# A nanobody against a DUF1841 domain-containing protein

The target is a DUF1841 domain-containing protein from unclassified Candidatus Rokubacteria.

Target sequence: MRYDPEAAPDPVKWLAMTEADRLAVVLRHHRSVKHYAGSPQLHAAIHVTVETQLAERHPAATDAMNRLIADGLRRHEALHAIGSVVAAEMFEIVKSKRTHDPEAYSRKLQSLTATAWRAGDGE

Starting nanobody, numbered sequentially along the chain: QVQLVESGGGLVQAGDSLRVSCAGSGFTFSLAIVGWFRQAPGKEREFVASIFGGDRTDYADSVRGRFTISRDNAESMMYLQMNSLKPEDTAVYYCAALMLRLGGLSSFSVDMYWGQGTQVTVSS

Folding the sequences together gives this model.
């Protein structure tokens, strides 16, 4: 399966793939890693997490994607915006030694706007 | 099987420097956020520093400017350089790693792993 972040993958095919296969197709596409993660593997893992949530129709992630696209972001940019919330949650779990908080995560997704994302330089 | 092994702890005097290391195995090190925690006698384990990806760092206020976290993904190593050590820095220092669980069909999921710790003692 060839991965294109500008086009949603077929959810059935995506969810049928193994973790290793999902990571491999995303890594094959993303060879440069000058993004927020500083690591191609971690960046790809965050990307896989977002794509899997969208394929499963996670309510807050799906709503955020639809809203960000409607506000003018390219799909790849919207994936990075949603991915920044994944990264923030991972950071807080490490710092606070707490478990994942799905409600706080969803609230952060609900607050994403294209304006706020662009103001942060797409970081 | 994920393992984290700390080393480099010891007894030093106030004002000295010390470098502790963490070796990771059983996982792709570059997939993890890694960090240091410490636990002083009679206190709860507290955050010291973390490094996200290759170069995004955060520090507890009590160590900012004195401690530097770094990682070497090729060697699966993380380091904490501790300068200007104080008796208050006396603790067991723990390595930690957080990774996304990518194989699930539902919700955001993570695994967090801990080392067994290395003792750092700073005498006045």
């Amino acid at each position: 399966m060839r991965y294109d972040p500008e086009a949603a993958p077929d959810p059935v095919k995506w969810l049928a793939m193994t973790e290793a296969d999902r990571l491999a197709v995303v890594l094959r596409h993303h060879r440069s890693v000058k993004h927020y993660a500083g690591s191609p593997q971690l960046h790809a893992a965050i990307h896989v997490t977002v794509e899997t949530q969208l394929a499963e129709r996670h309510p807050a992630a799906t709503d955020a994607m639809n809203r960000l696209i409607a506000d003018g972001l390219r799909r790849h940019e919207a994936l990075h915006a949603i991915g920044s919330v994944v990264a923030a949650e991972m950071f807080e779990i490490v710092k606070s030694k707490r478990t994942h908080d799905p409600e706080a995560y969803s609230r952060k997704l609900q607050s994403l706007t294209a304006t706020a994302w662009r103001a942060g330089d797409g970081e | 099987q994920v393992q984290l092994v700390e080393s480099g702890g010891g007894l030093v005097q106030a004002g000295d420097s010390l470098r502790v290391s963490c070796a990771g195995s059983g996982f792709t090190f570059s997939l993890a956020i890694v960090g240091w925690f410490r636990q002083a006698p009679g206190k709860e384990r507290e955050f010291v520093a973390s490094i996200f990806g290759g170069d995004r760092t955060d520090y507890a206020d009590s160590v900012r400017g004195r401690f530097t976290i770094s990682r070497d993904n090729a060697e699966s190593m993380m380091y904490l350089q501790m300068n200007s050590l104080k008796p208050e820095d006396t603790a067991v220092y723990y390595c930690a790693a957080l990774m996304l669980r990518l194989g699930g069909l539902s919700s955001f999921s993570v695994d967090m792993y801990w080392g067994q710790g290395t003792q750092v003692t700073v005498s006045s």

All structures here are computer models, and every binding effect is predicted from them rather than measured.

## CDR1 and CDR3

The nanobody's Leu31 rests against the target's Leu23 and Gln41, its Ser106 makes a backbone hydrogen bond to the target's Glu56, and its Met112 grazes the target's Ile93 and Val94. Would Leu31Ile, Ser106Arg and Met112Arg together impair recognition?

Yes, predicted recognition falls sharply. The mutant has no reliable binding pose, leaving no contacts to show which swap is responsible.

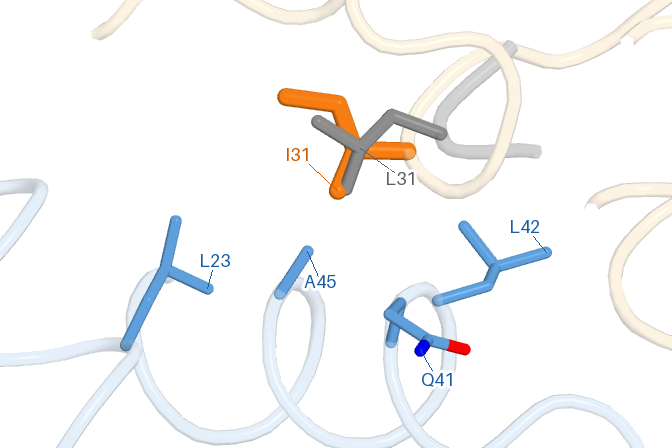
Leu31Ile beside the target's Leu23 and Gln41, with the old side chain gray, the new one orange and target residues blue. Here and below, any dashes link polar atoms that lie close in one sampled model; only those that persist from model to model count as bonds in the text.

Ile33 lies against the target's Met90 and Val94, while the nanobody's Asp111 has no steady partner. Does combining Ile33Leu, Asp111Glu and Met112Leu help or hurt?

It hurts predicted binding badly, and the modelled placement becomes uncertain. Even chemically mild swaps change shape and reach, though none can be singled out here.

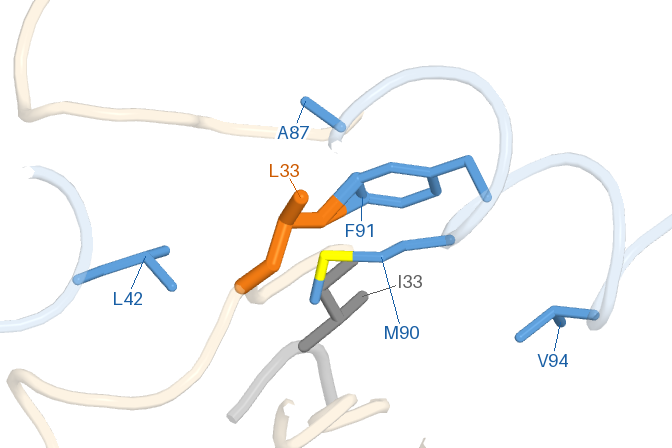
Ile33Leu near the target's Met90, Phe91 and Val94.

Phe108, in CDR3, sits in a pocket formed by the target's Val86, Glu89, Met90, His100 and Tyr105. Is binding impaired by Phe108Leu?

Yes, severely, in the prediction, and no trustworthy pose emerges. Leucine is still hydrophobic, but probably cannot replace the ring's broad, flat surface.

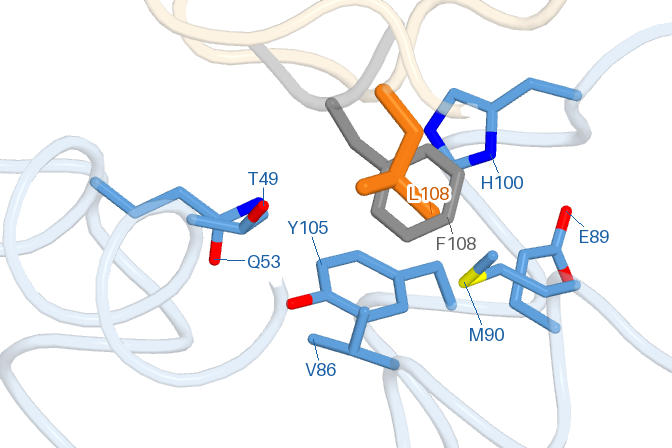
Phe108Leu among the target's Val86, Met90, His100 and Tyr105.

With Phe108Val in that same pocket, would the nanobody lose grip?

Its predicted grip loosens greatly, again without a dependable pose. Valine is shorter still, and the pair of results suggests that this pocket needs a large, perhaps aromatic, occupant. The starting design remains the parent sequence.

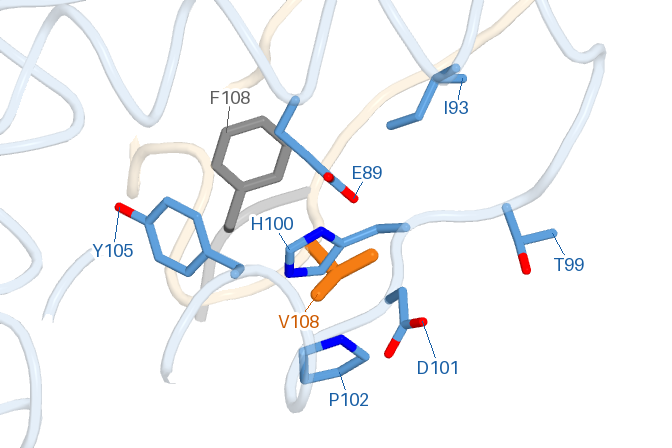
Phe108Val laid onto the parent's pose, near the target's Glu89, His100 and Tyr105.

## The hydrophobic centre

Phe52, in CDR2, touches the target's Ala37, Leu42 and Ala87. In CDR3, Leu98 meets the target's Met90, Ile93 and Val94, and Leu102 meets its Glu19, Leu23, Ala45 and Val48, with a backbone hydrogen bond to its Arg22. Do Phe52Trp, Leu98Ile and Leu102Ile raise or lower affinity?

They lower predicted affinity steeply, and the mutant finds no convincing position. A larger ring or branching nearer the backbone could disturb close packing, but these effects cannot be separated.

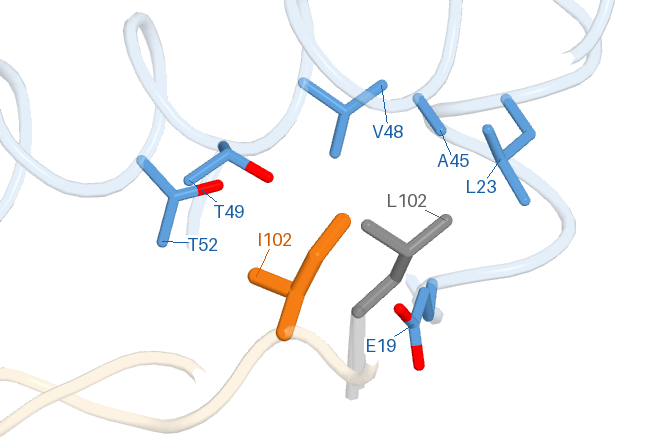
Leu102Ile near the target's Glu19, Leu23, Ala45 and Val48.

Ser30 hydrogen-bonds to the target's Ser39 and Gln41. Leu100 lies against the target's Ala45, Ile46, Thr49, Val86 and Met90, beside the pocket holding Phe108. Do Ser30Leu, Leu100Trp and Phe108Tyr damage the interface?

No, binding is predicted to benefit, and this mutant becomes the parent sequence. The pose shifts: Trp100 takes over Phe108's pocket, touching the target's Thr49, Val86, Glu89, Met90, His100 and Tyr105. Tyr108 moves to the target's Thr49, Thr52 and Gln53, a polar surface that plausibly suits its hydroxyl. Leu30 inherits Leu31's former partners, while Leu31 moves to the target's Glu19, Ala45 and Val48. The pocket thus keeps an aromatic occupant, although credit belongs to the swaps as a set.

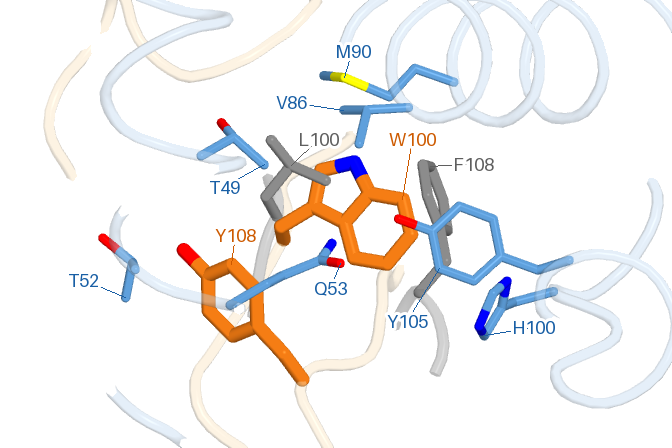
Leu100Trp and Phe108Tyr near the target's Thr49, Gln53, Met90 and Tyr105, with the old binder laid onto the new pose.

Would Leu31Ile, Trp100Leu and Tyr108Leu, each altering one of those new contacts, impair recognition?

Yes, the predicted loss is large, and no pose is credible. Removing both rings may leave too little to fill the pocket and cover its rim, though the CDR1 swap could also contribute.

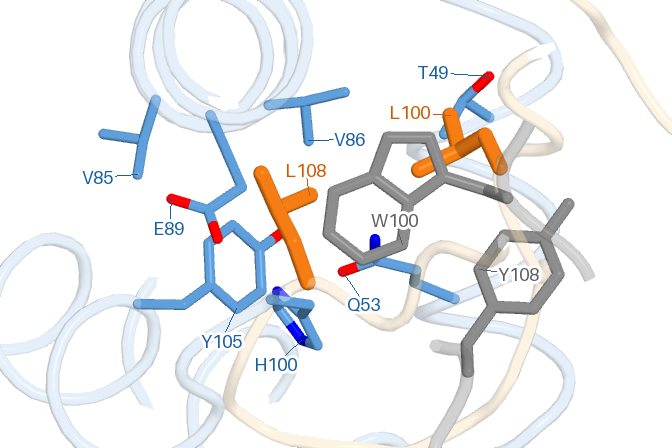
Trp100Leu and Tyr108Leu laid onto the parent's pose, near the target's Thr49, Val86 and Tyr105.

## CDR2

The nanobody's Asp55 only brushes the target's Ser39. Does Asp55Gly help or hurt?

It hurts predicted binding greatly and leaves the pose unresolved. So faint a contact hardly explains that; glycine may make the loop too flexible.

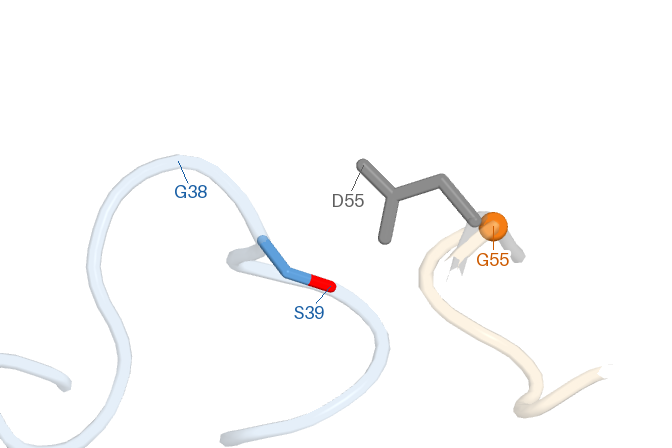
Asp55Gly laid onto the parent's pose, beside the target's Gly38 and Ser39.

Phe52 now nestles among the target's Leu42, Ala45, Ile46, Met90 and Phe91, and Trp100 fills the neighbouring pocket. Is binding impaired by Phe52Asn, Asp55Gly and Trp100Leu?

Yes, heavily, according to the model, which cannot place the mutant with confidence. Polar asparagine seems a poor match for that greasy patch, but Asp55Gly is very costly even alone. The parent sequence stays.

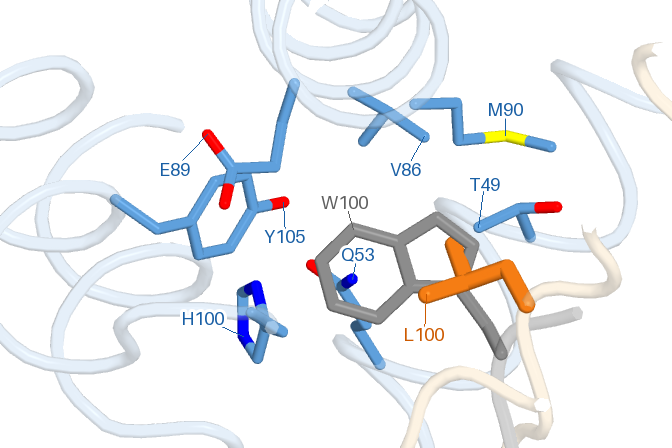
Trp100Leu near the target's Val86, Met90, His100 and Tyr105.

## Around the target's Val94

In the current pose, Met112 of CDR3 leans on the target's Val94. Would a Met112Arg mutant lose grip?

No, its predicted grip tightens, making it the new parent sequence. Arg112 hydrogen-bonds to the backbone of the target's Ile93, Val94 and Ser96. This is the end of a helix, where exposed carbonyls likely welcome a positive hydrogen-bond donor. The nanobody's Tyr108 and Ser109 also gain contacts with the target's His100, while its Arg45 loses a backbone bond to the target's Lys97. The same swap appeared in the first mutant, but with other swaps and a different parent.

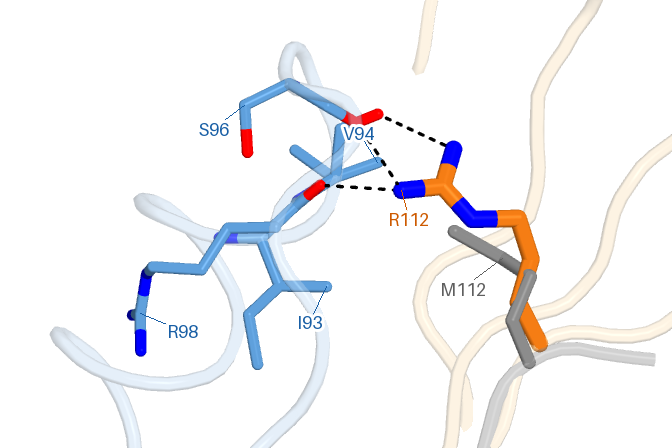
Met112Arg beside the target's Ile93, Val94 and Ser96.

Ser50, in CDR2, just reaches the target's Val94. Does Ser50Asn raise or lower affinity?

It lowers predicted affinity substantially. Asn50 presses more fully on that valine, but Arg112 loses its bond to the valine's backbone, and Phe52 leaves the target's Ala45. The larger polar side chain may be nudging better contacts out of place.

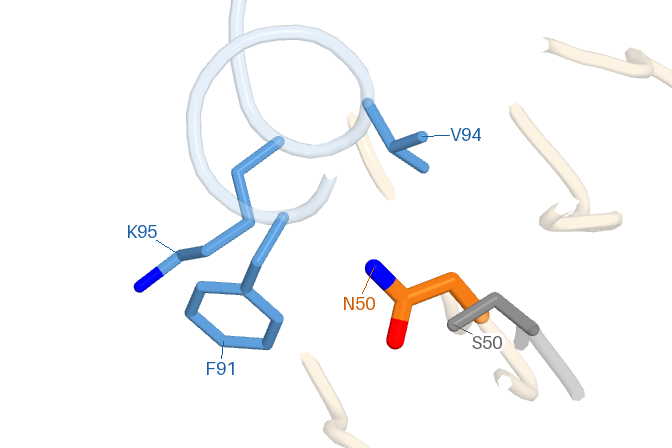
Ser50Asn near the target's Phe91, Val94 and Lys95.

Arg112 bonds to the target's backbone at the helix end. Does Arg112Thr damage the interface?

Yes, predicted binding suffers greatly. Thr112 merely skims the target's Ile93, and a salt bridge between the nanobody's Glu44 and the target's Lys97 also disappears. Threonine can donate a hydrogen bond, but is probably too short to reach those carbonyls.

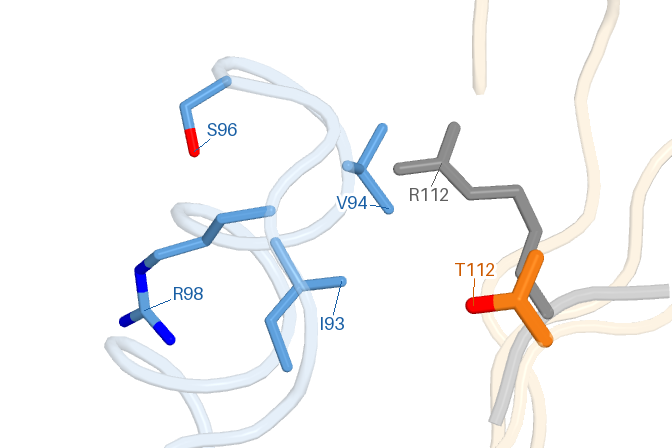
Arg112Thr beside the target's Ile93, Val94 and Ser96.

## The Met90 pocket and its surroundings

Trp100 spans the pocket from the target's Thr49 to its Tyr105. Would Trp100Leu alone impair recognition?

Yes, modelled recognition is much poorer. Leu100 retains only the target's Met90 and His100, and the nanobody's Phe52 loses its hold on that methionine. With the swap isolated, tryptophan's broad ring appears important both for filling the pocket and for keeping its neighbours seated.

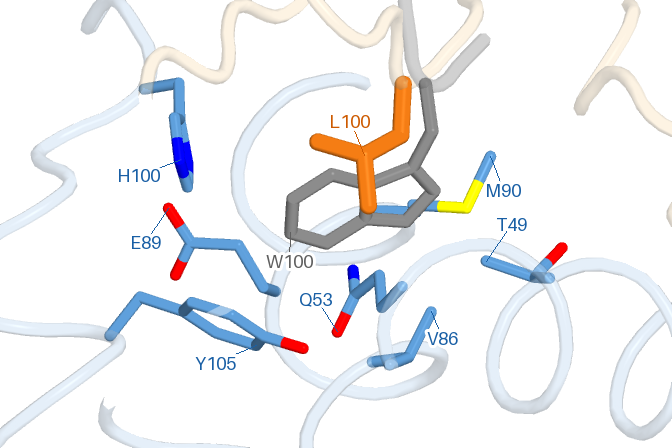
Trp100Leu among the target's Thr49, Val86, Met90 and Tyr105.

Tyr108 now lies along the target's Thr52, Gln53 and Glu56, with a backbone hydrogen bond to its His100. Trp100 holds the pocket and Arg112 the helix end. Do Trp100Leu, Tyr108Phe and Arg112Leu help or hurt?

They hurt predicted binding severely, and no clear pose survives. Leucine underfills the pocket and has no side-chain donor for the helix end, either of which might suffice. The value of tyrosine's hydroxyl remains unknown.

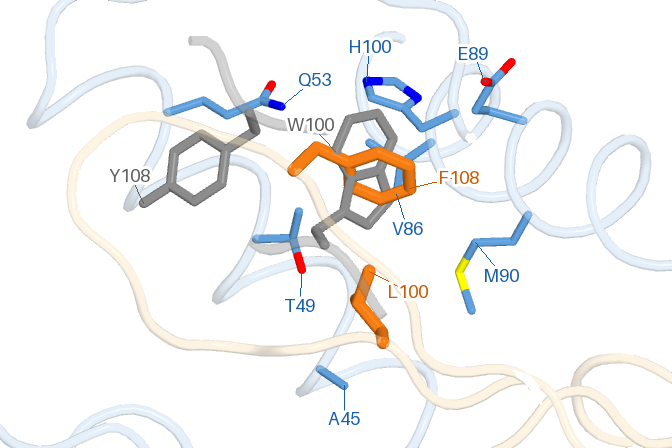
Tyr108Phe and Trp100Leu near the target's Thr49, Gln53, Met90 and His100.

Thr28, in CDR1, hydrogen-bonds to the target's Glu19. Gly53, in CDR2, grazes the target's Gln41 and Leu42, and Tyr108 covers the pocket's polar rim. Is binding impaired by Thr28Phe, Gly53Thr and Tyr108Ser?

Yes, the predicted drop is large, and the placement is unreliable. Losing a hydroxyl, crowding a glycine site and removing a ring are all possible causes.

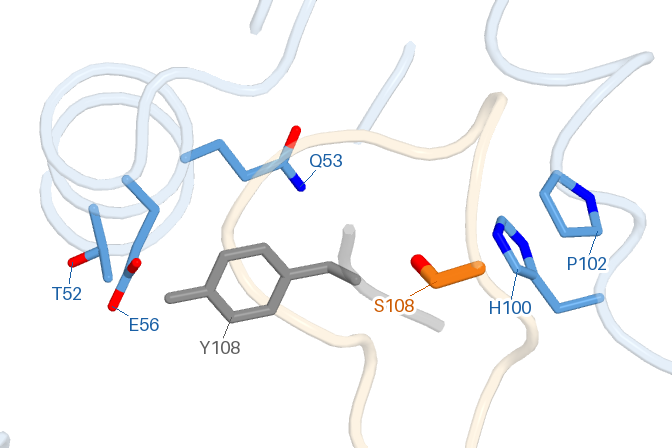
Tyr108Ser laid onto the parent's pose, near the target's Thr52, Gln53 and Glu56.

Gly53 has no side chain to offer the target's nearby Gln41 and Leu42. Would a Gly53Tyr mutant lose grip?

Yes, its predicted grip is far looser. Tyr53 does reach the target's Leu42 and Ala45, but Phe52 loses the target's Ala45 and Ile46, and Ile33 loses the target's Phe91. The new ring seems to compete with its neighbour for the same patch.

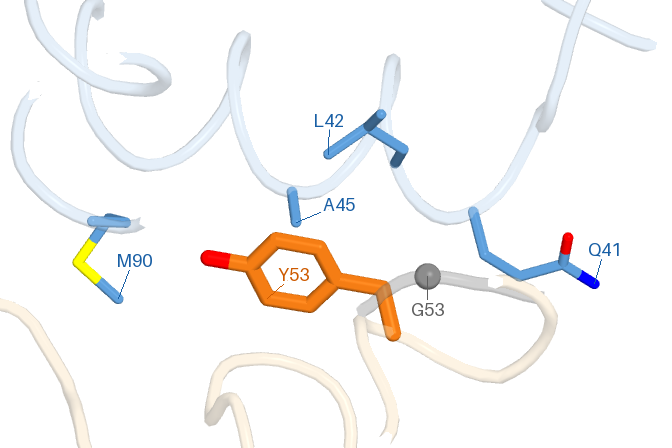
Gly53Tyr near the target's Gln41, Leu42 and Ala45.

Leu30 rests on the target's Leu23 and Gln41, with Trp100 in the pocket and Arg112 at the helix end. Do Leu30Ser, Trp100Leu and Arg112Phe raise or lower affinity?

They reduce predicted affinity sharply, leaving no well-defined pose. Trp100Leu is already costly alone, and phenylalanine cannot make arginine's hydrogen bonds, so this says little about position 30.

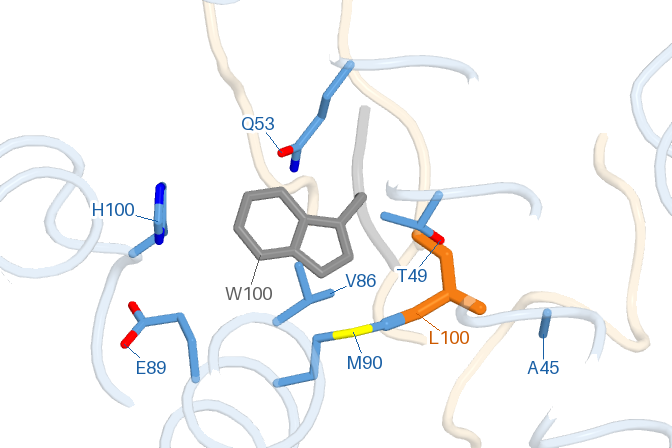
Trp100Leu near the target's Thr49, Val86, Met90 and His100.

## What this target wants

The best design carries Ser30Leu, Leu100Trp, Phe108Tyr and Met112Arg. Its modelled interface is confident, and it is predicted to bind far better than the starting nanobody.

Final sequence: QVQLVESGGGLVQAGDSLRVSCAGSGFTFLLAIVGWFRQAPGKEREFVASIFGGDRTDYADSVRGRFTISRDNAESMMYLQMNSLKPEDTAVYYCAALMWRLGGLSSYSVDRYWGQGTQVTVSS

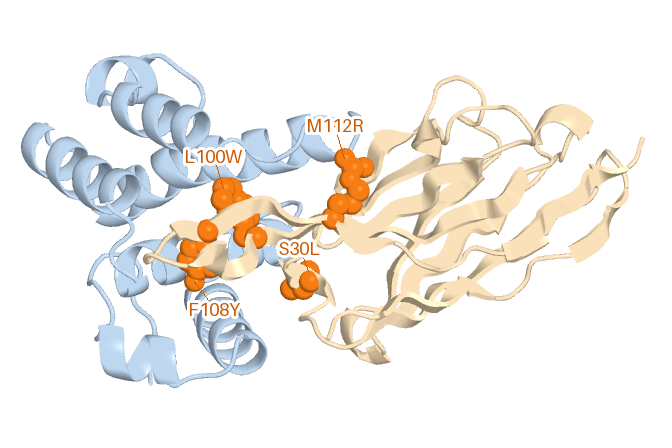
The final complex, with the target pale blue, the nanobody pale orange and the side chains that differ from the start as orange spheres.

The predictions favor a large aromatic in the pocket lined by the target's Val86, Glu89, Met90, His100 and Tyr105, here the nanobody's Trp100. They also favor a long, positive hydrogen-bond donor, Arg112, at the helix end around the target's Val94. Single swaps support both choices.

Around these, the nanobody's Ile33, Phe52 and Leu98 supply hydrophobic cover near the target's Met90, its Leu30 and Leu31 extend that cover toward the target's Leu23 and Val48, and its Tyr108 lies on the polar rim. Their individual contributions in this pose are less certain. At the edge, the nanobody's acidic Glu44 and Asp58 pair with the target's Lys97 and Lys95.

The predictions argue against smaller aliphatic side chains in the aromatic pocket, a short residue at nanobody position 112, and glycine in place of Asp55, which hydrogen-bonds to the target's Ser39 in the final model. They also disfavor extra bulk at nanobody positions 50 and 53, where new contacts come at the expense of established ones.